# Side-chain swaps in a minibinder against a clostridial eL8/eL30/eS12/Gadd45 domain protein

A binder at this site must cover hydrophobic side chains on a helix and a neighbouring strand while accommodating the lysines and acidic residues around them. The target was a ribosomal protein eL8/eL30/eS12/Gadd45 domain-containing protein from Clostridia, and the binder was a helical minibinder of 75 residues. All structures and binding effects described here were computed, and none was measured.

Target sequence: MEIKNNTRLYGMLGFAMRAGRVIIGTEIVCSSMSRRGKDSPKLVLVSFTASAGTKKKVLTKSEFYHIDCIVIDIDSGELGRLLGKTYAPTVIAITDERFADEIKRAIGSDNQGGDQ

Starting binder sequence: DEEKRERFKRAAKFMVEVYFELLEDGEEPEVALRILLNFVLRYIKVKVKDKEERELFKEAFLEAWEEVKKEREKQ

In silico complex, binder last:
């Protein structure tokens, strides 16, 4: 089975989660955006399945605080399962620059159909 | 290819829907446009790497724009 999915991306998200560097949930992520220092969001990921209200809130706040925000091709159910949750979050944030950089690279390497 | 085009269009619709939502809520057009363009630029920087992908994304974005516009005109 070629999942075409993001084995690298899922691995990096798992590492960030185990390192305690993932904030989960729309309200928590949005409220964290004004933080400074090592606990501040460095990258926000939004599932394509997010509601209109969630999309607007997250994009507006990310723009205001100059935080990278990227829509991902992972639905909220899958995102919840990946993060070990029983609910379906649509927004997460990475609070470590190295994890954020590696995650962005993983996202970019998976954007081609038929990798090469 | 068609799979990549669909993924680009889905992301583009996400972005364009936010733009129209901001305008409908009474946001200043300049602010709504700035939010859209910055989000598009961040997406392109990460997900749209070569000349062929940039052309494909452009086509998908234009299609997404027309679809969202049409959907909102029915309201």
């Amino acid at each position: 089975m070629e999942i075409k999915n993001n084995t690298r991306l899922y691995g990096m998200l798992g590492f960030a989660m185990r390192a305690g560097r993932v904030i989960i949930g729309t309200e928590i992520v949005c409220s964290s955006m004004s933080r400074r220092g090592k606990d501040s969001p460095k990258l926000v990921l939004v599932s394509f399945t997010a509601s209109a209200g969630t999309k607007k809130k997250v994009l507006t706040k990310s723009e205001f605080y100059h935080i990278d925000c990227i829509v991902i091709d992972i639905d909220s159910g899958e995102l919840g399962r990946l993060l070990g949750k029983t609910y379906a979050p649509t927004v997460i944030a990475i609070t470590d620059e190295r994890f954020a950089d590696e995650i962005k690279r993983a996202i970019g390497s998976d954007n081609q159909g038929g990798d090469q | 290819d068609e799979e990549k085009r669909e993924r680009f269009k889905r992301a583009a619709k996400f972005m364009v829907e936010v733009y129209f939502e901001l305008l409908e809520d009474g946001e200043e057009p300049e602010v709504a446009l700035r939010i859209l363009l910055n989000f598009v630029l961040r997406y392109i920087k990460v997900k749209v790497k070569d000349k062929e992908e940039r052309e494909l994304f452009k086509e998908a974005f234009l299609e997404a724009w027309e679809e969202v516009k049409k959907e909102r005109e029915k309201q």

In the starting model, binder helix 1 lay against target F48, K55, K56 and L59. Helix 2 ran from target T60 and E63, across the strand bearing I70 and V71, to target I107 and N111. Each variant was compared with the baseline, meaning the best design up to that point. Below, residues belong to the binder unless marked as the target's.

## 1. F14Y, D25Q and E53I

Predicted affinity decreased sharply with F14Y, D25Q and E53I, and no reliable binding geometry emerged. F14 had rested among target V46, F48, K55, L59 and V71, D25 had formed a salt bridge with target K56, and E53 in helix 3 had only grazed target N111. Burying a tyrosine hydroxyl or removing the charge pair could have been costly, but the effects could not be separated. The starting design remained the baseline.

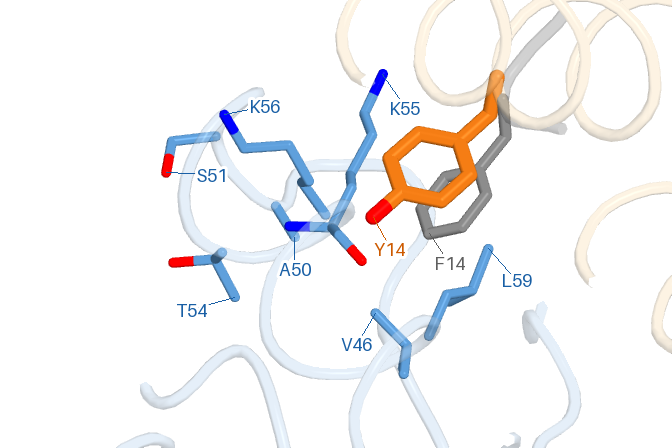
F14Y, overlaid on the baseline pose near target K55, K56 and L59, with the old side chain gray, the new one orange and target residues blue. Throughout, dashed lines are the polar contacts of just the one model drawn; only those that persist from model to model count as bonds in the text.

## 2. A11M, E17P and R34M

The combination of A11M, E17P and R34M was strongly disfavored by the calculation and was dropped. The complex could not be modelled with confidence. The swaps removed the charges that paired E17 with target K55 and R34 with target E63, and enlarged a residue lying just beside target V71. Proline, which lacks a backbone NH, may also have disrupted helix 1.

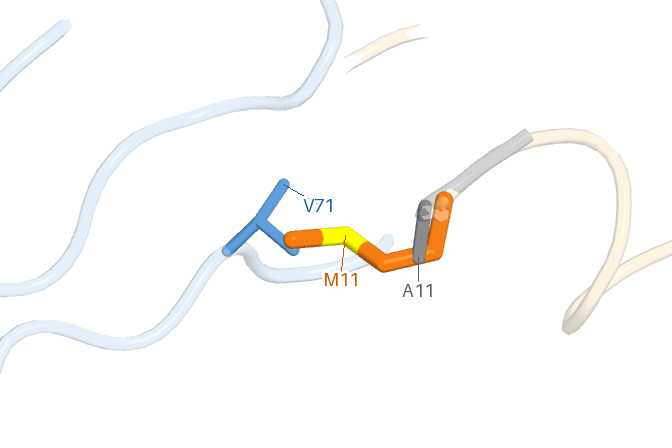
A11M beside target V71, superimposed on the baseline pose.

## 3. E21L

With E21L, predicted binding was improved. The helix 1 glutamate had made only glancing contact with target A52 and K56, whereas leucine settled against A52. A nonpolar side chain probably suited the alanine methyl group better than a carboxylate, which is costly to strip of water. This variant became the baseline.

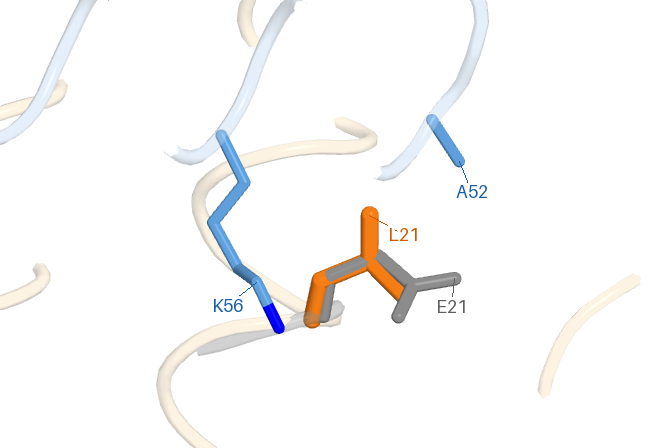
E21L with target A52 and K56.

## 4. R42I

The R42I variant was superior by the score. In helix 2, arginine had lain against target D68 and formed a salt bridge with it. Isoleucine still touched D68 and also reached target I70, while N38 lost its hydrogen bond to target E63. The added hydrophobic contact apparently outweighed these polar interactions, which often contribute little when exposed to water. R42I was carried forward with E21L.

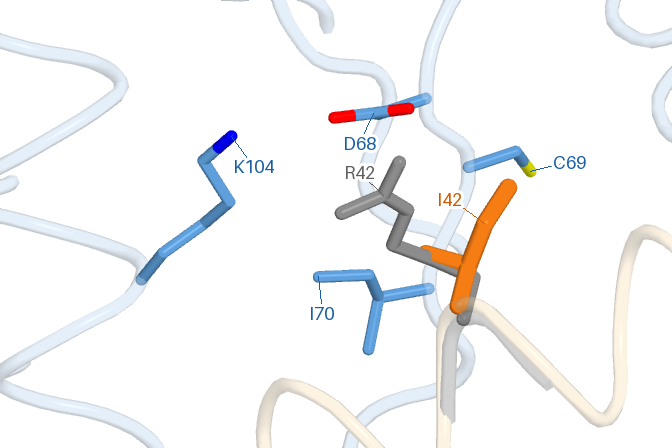
R42I with target D68, C69, I70 and K104.

## 5. R7Y, E17D and Y43D

The modelled interface deteriorated severely when R7Y, E17D and Y43D were combined, leaving no dependable pose. R7 had contacted target D73, E17 had paired with target K55, and Y43 had covered target V71. Aspartate at 17 kept the charge but shortened its reach, and aspartate at 43 placed a charge where a ring had met a hydrophobic surface. Any of the swaps might have contributed, and none was kept.

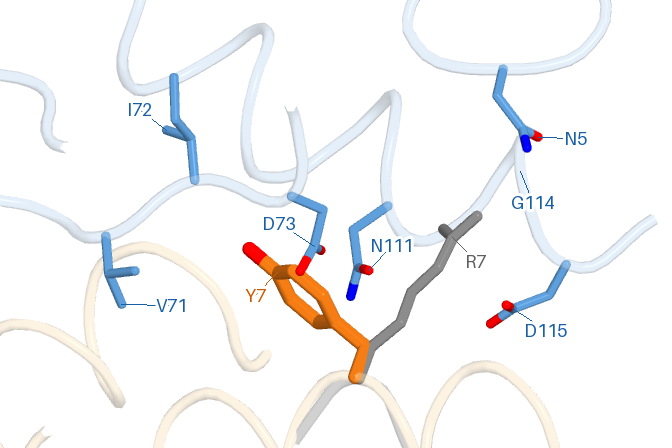
R7Y near target V71, I72 and D73, overlaid on the baseline pose.

## 6. V46H

V46H alone greatly reduced predicted binding and was discarded. Valine, in helix 2, had nestled against target I70, K104 and I107, but the histidine variant could not be placed confidently. The larger, more polar imidazole was probably a poor fit for this largely aliphatic surface.

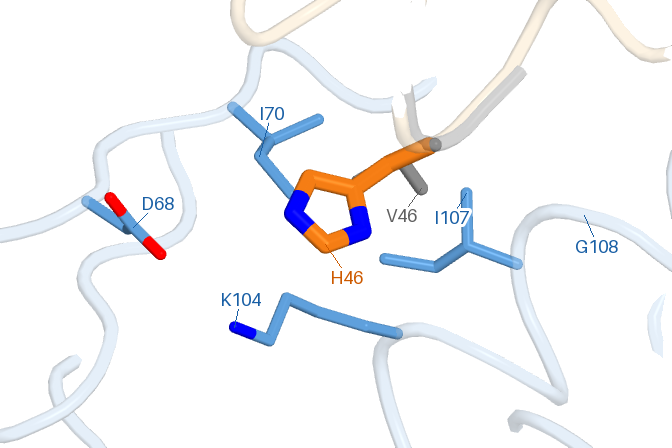
V46H among target I70, K104 and I107, superimposed on the baseline pose.

## 7. F14S

Predicted binding was essentially unchanged by F14S. Serine gave up the ring's contacts with target V46, F48 and L59, stayed against target K55 and V71, and formed a hydrogen bond to K55. Elsewhere, L21 gained contact with target K56, Y43 left target V71, and K47 lost its salt bridge to target D73. Gains and losses may have cancelled, and the extensively packed ring was evidently dispensable in the model. The baseline retained F14.

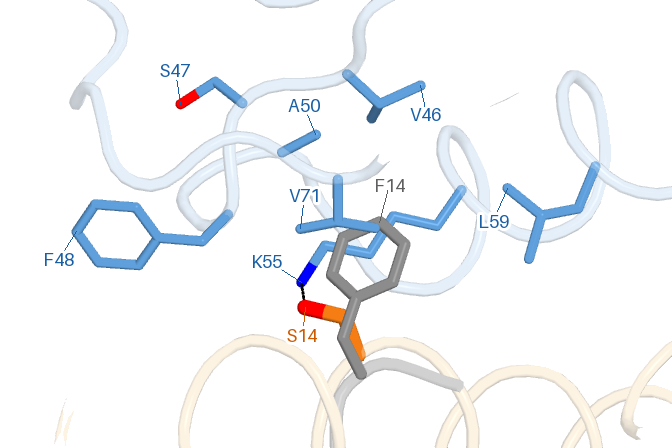
F14S with target V46, F48, K55, L59 and V71.

## 8. F8Y, L21I and V46A

A variant carrying F8Y, L21I and V46A was far inferior by the score and was set aside without a trustworthy pose. F8 had no steady target contact, so any effect there was presumably indirect. Isoleucine changed the shape of the side chain facing target A52, and alanine may have left a gap against target I70, K104 and I107. The loss could not be assigned to one swap.

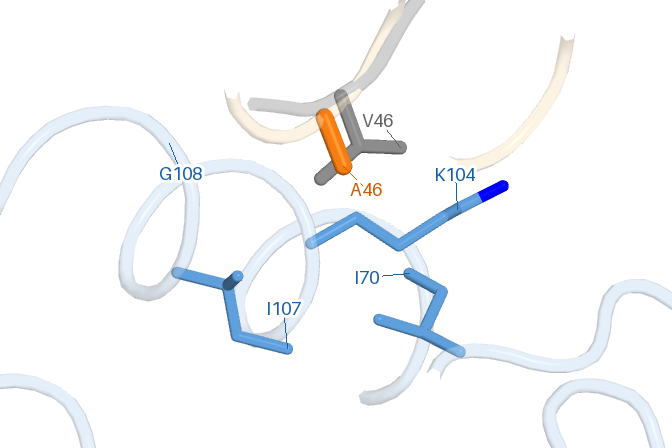
V46A with target I70, K104 and I107.

## 9. E3P, F8A and V18I

Predicted affinity decreased steeply with E3P, F8A and V18I, all in helix 1, and the binding mode became uncertain. Removing the like-charge proximity of E3 and target D115 did not rescue the combination. Truncating F8 might have weakened the binder's own fold, while the extra methyl group at 18 might have crowded target K55, K56 and L59. The baseline stood.

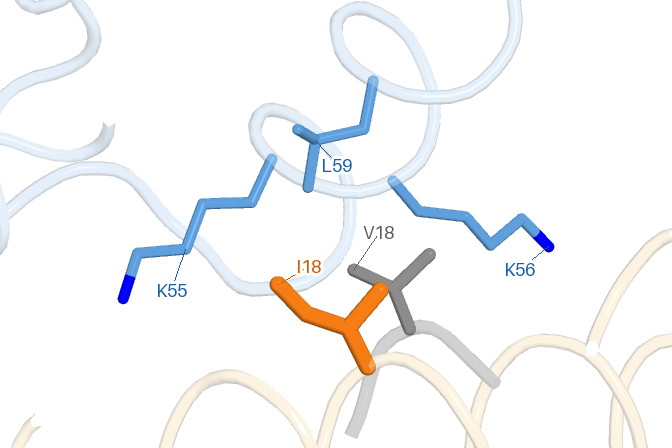
V18I with target K55, K56 and L59.

## 10. R34D

The calculation strongly disfavored R34D, which was not retained. Arginine in helix 2 had formed a salt bridge with target E63, and without it no confident complex was obtained. Aspartate probably replaced attraction with repulsion, although this reversal could not show what merely neutralizing the position would cost.

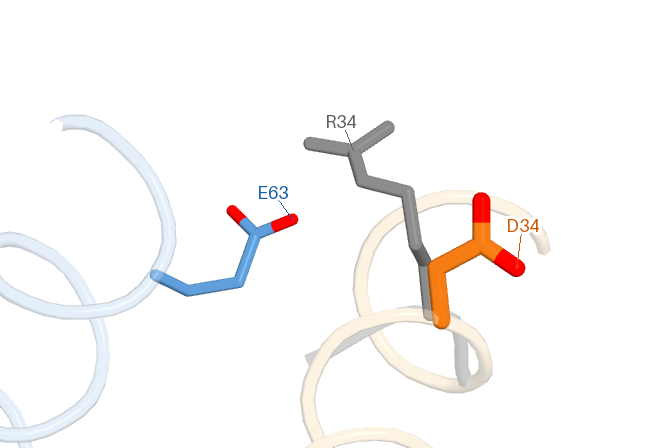
R34D opposite target E63, overlaid on the baseline pose.

## 11. E17N

With E17N, predicted binding was markedly reduced, and the baseline was kept. No reliable pose remained once the glutamate paired with target K55 was replaced. Asparagine is neutral, shorter and less suited to a helix. Together with the earlier proline and aspartate variants, both confounded by other swaps, this suggested that glutamate's reach and helical preference might matter alongside its charge.

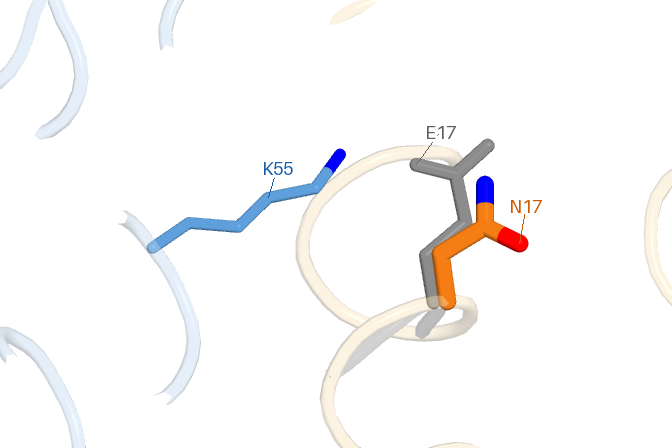
E17N opposite target K55, superimposed on the baseline pose.

## 12. D1E

D1E left predicted affinity about level and was not adopted. Neither acid made steady contact with the target from the binder's N-terminal loop. The salt bridge between K47 and target D73 disappeared from this model, which hinted that it contributed little.

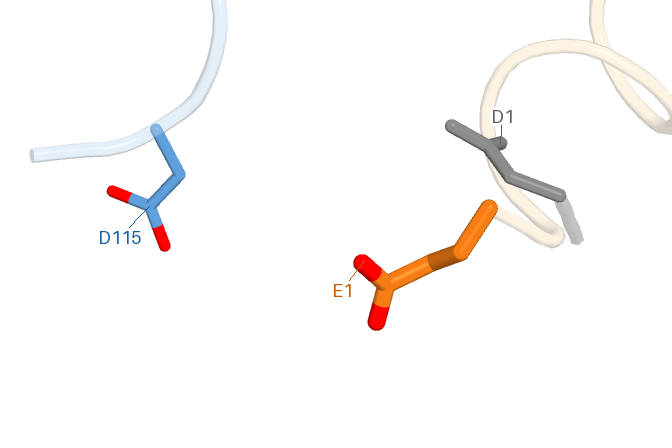
D1E with target D115.

## 13. F14S, F39R and K47V

The modelled interface improved with F14S, F39R and K47V together. Serine again formed a hydrogen bond to target K55. In helix 2, F39 had lain against target L59, C69 and I70. Arginine kept the L59 contact, reached target E63, and formed hydrogen bonds to target S62 and the backbone of target I67. Its aliphatic stem and polar tip seemed suited to this boundary between hydrophobic and polar surface.

Valine at 47 gave up the salt bridge to target D73 but stayed against target I107, and a backbone hydrogen bond linked it to target N111. A11 and L21 gained contacts with target V71 and K56, respectively, while I42 left target I70 and Y43 left target V71. Since F14S alone had been neutral, the gain probably involved F39R, K47V or an interplay among the swaps. All three entered the baseline.

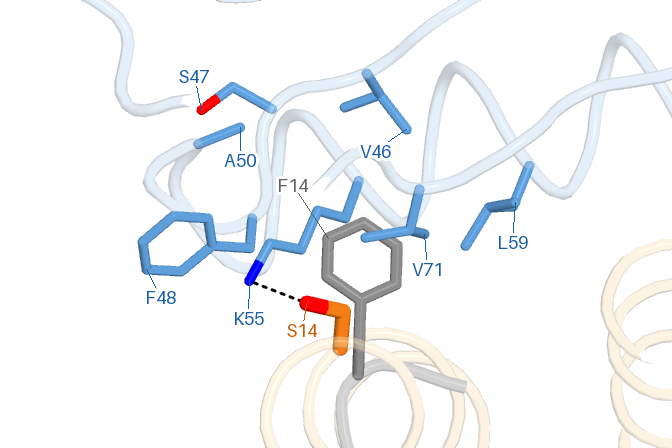
F14S with target F48, K55, L59 and V71.

## 14. A11L

The A11L variant was much inferior by the score and was discarded. Alanine in helix 1 had touched target V71, and leucine extended the contact to target I72 and D73. These added contacts did not explain the loss. A bulkier residue may have strained the fit against the strand, which would also be consistent with the earlier variant containing A11M.

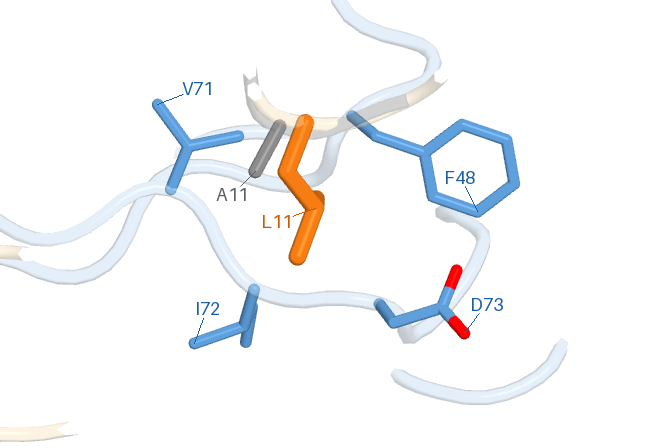
A11L with target F48, V71, I72 and D73.

## 15. V18Q, V47M and E53D

Predicted affinity decreased greatly with V18Q, V47M and E53D, so the baseline was unaltered. The variant had no dependable pose. Glutamine introduced a longer, polar side chain where V18 had met target K55, K56 and L59. Methionine lengthened the residue against target I107, and aspartate shortened the one against target N111. Poor fit at 18 was a plausible cause, but it was not isolated.

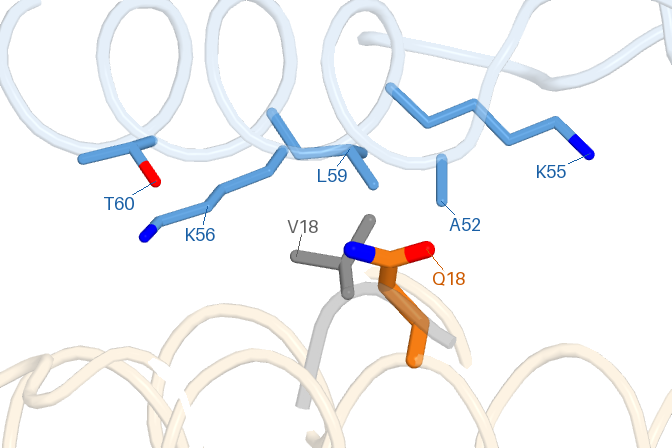
V18Q with target K55, K56 and L59.

## 16. E53D

On its own, E53D left predicted binding practically unchanged and was not carried forward. The shorter acid only brushed target N111, and V47 lost contact with target I107. These contacts seemed to tolerate some loosening. The preceding loss therefore more likely involved V18Q, V47M or both.

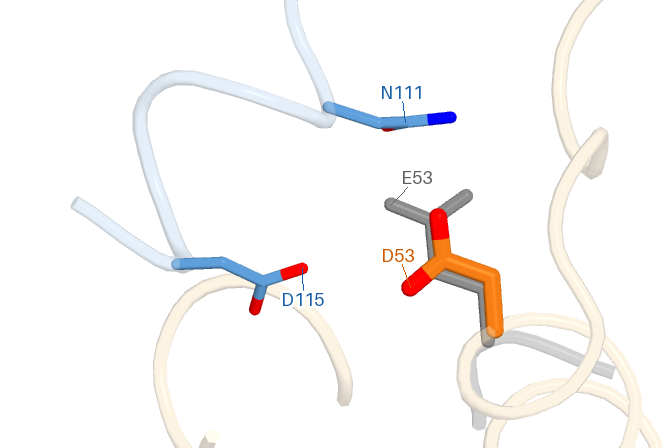
E53D with target N111 and D115.

## 17. V18Y

V18Y was heavily disfavored by the calculation and was not kept. Valine had fitted against target K55, K56 and L59, whereas tyrosine yielded no confident placement. The ring probably exceeded the available space. The isoleucine and glutamine variants agreed with a size limit here, though both had carried other swaps.

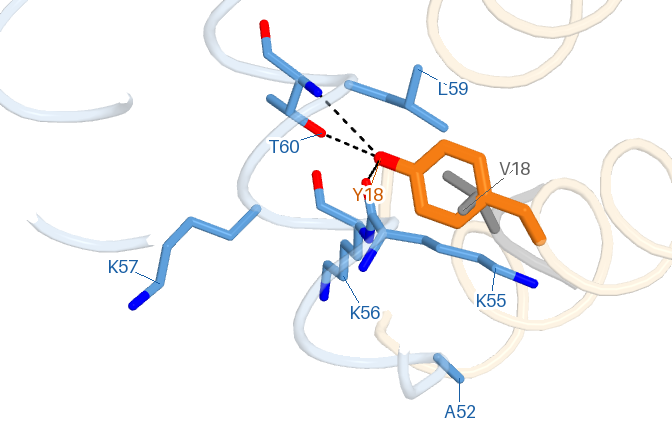
V18Y near target K55, K56 and L59, overlaid on the baseline pose.

## The final design and what the predictions favor

The best design overall was variant 13, which differed from the start by F14S, E21L, F39R, R42I and K47V. It was far superior to the starting design by the score, and its interface was predicted with confidence.

Final binder sequence: DEEKRERFKRAAKSMVEVYFLLLEDGEEPEVALRILLNRVLIYIKVVVKDKEERELFKEAFLEAWEEVKKEREKQ

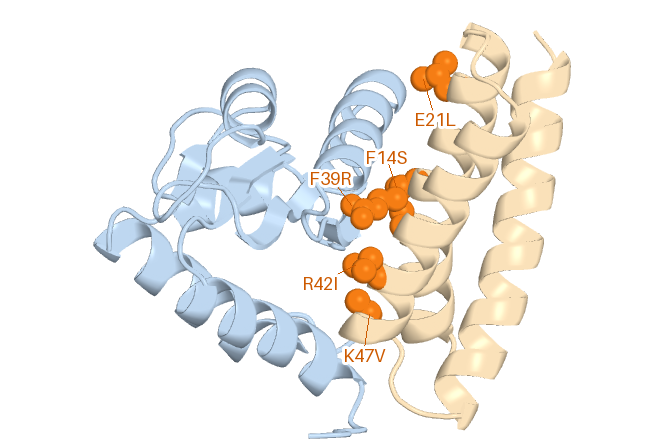
The whole final complex, with the target pale blue, the binder pale orange and the side chains that differ from the start as orange spheres.

The predictions favored compact nonpolar residues at the close contacts: alanine at 11 against target V71, valine at 18 against target K55, K56 and L59, and valine at 46 against target I70, K104 and I107. They also favored leucine at 21 beside target A52 and isoleucine at 42 beside target D68. Position 14 accepted either phenylalanine or serine. Arginine at 39, reaching target S62 and the I67 backbone, and valine at 47, against target I107, were supported only as part of a combination.

Charged contacts differed in importance. The calculations favored keeping glutamate at 17 opposite target K55 and arginine at 34 opposite target E63, whereas the salt bridges from 42 and 47 appeared expendable. The changes to avoid, on this computed evidence, were added bulk at 11 or 18, a larger polar residue at 46, a shorter neutral residue at 17 and a negative charge at 34.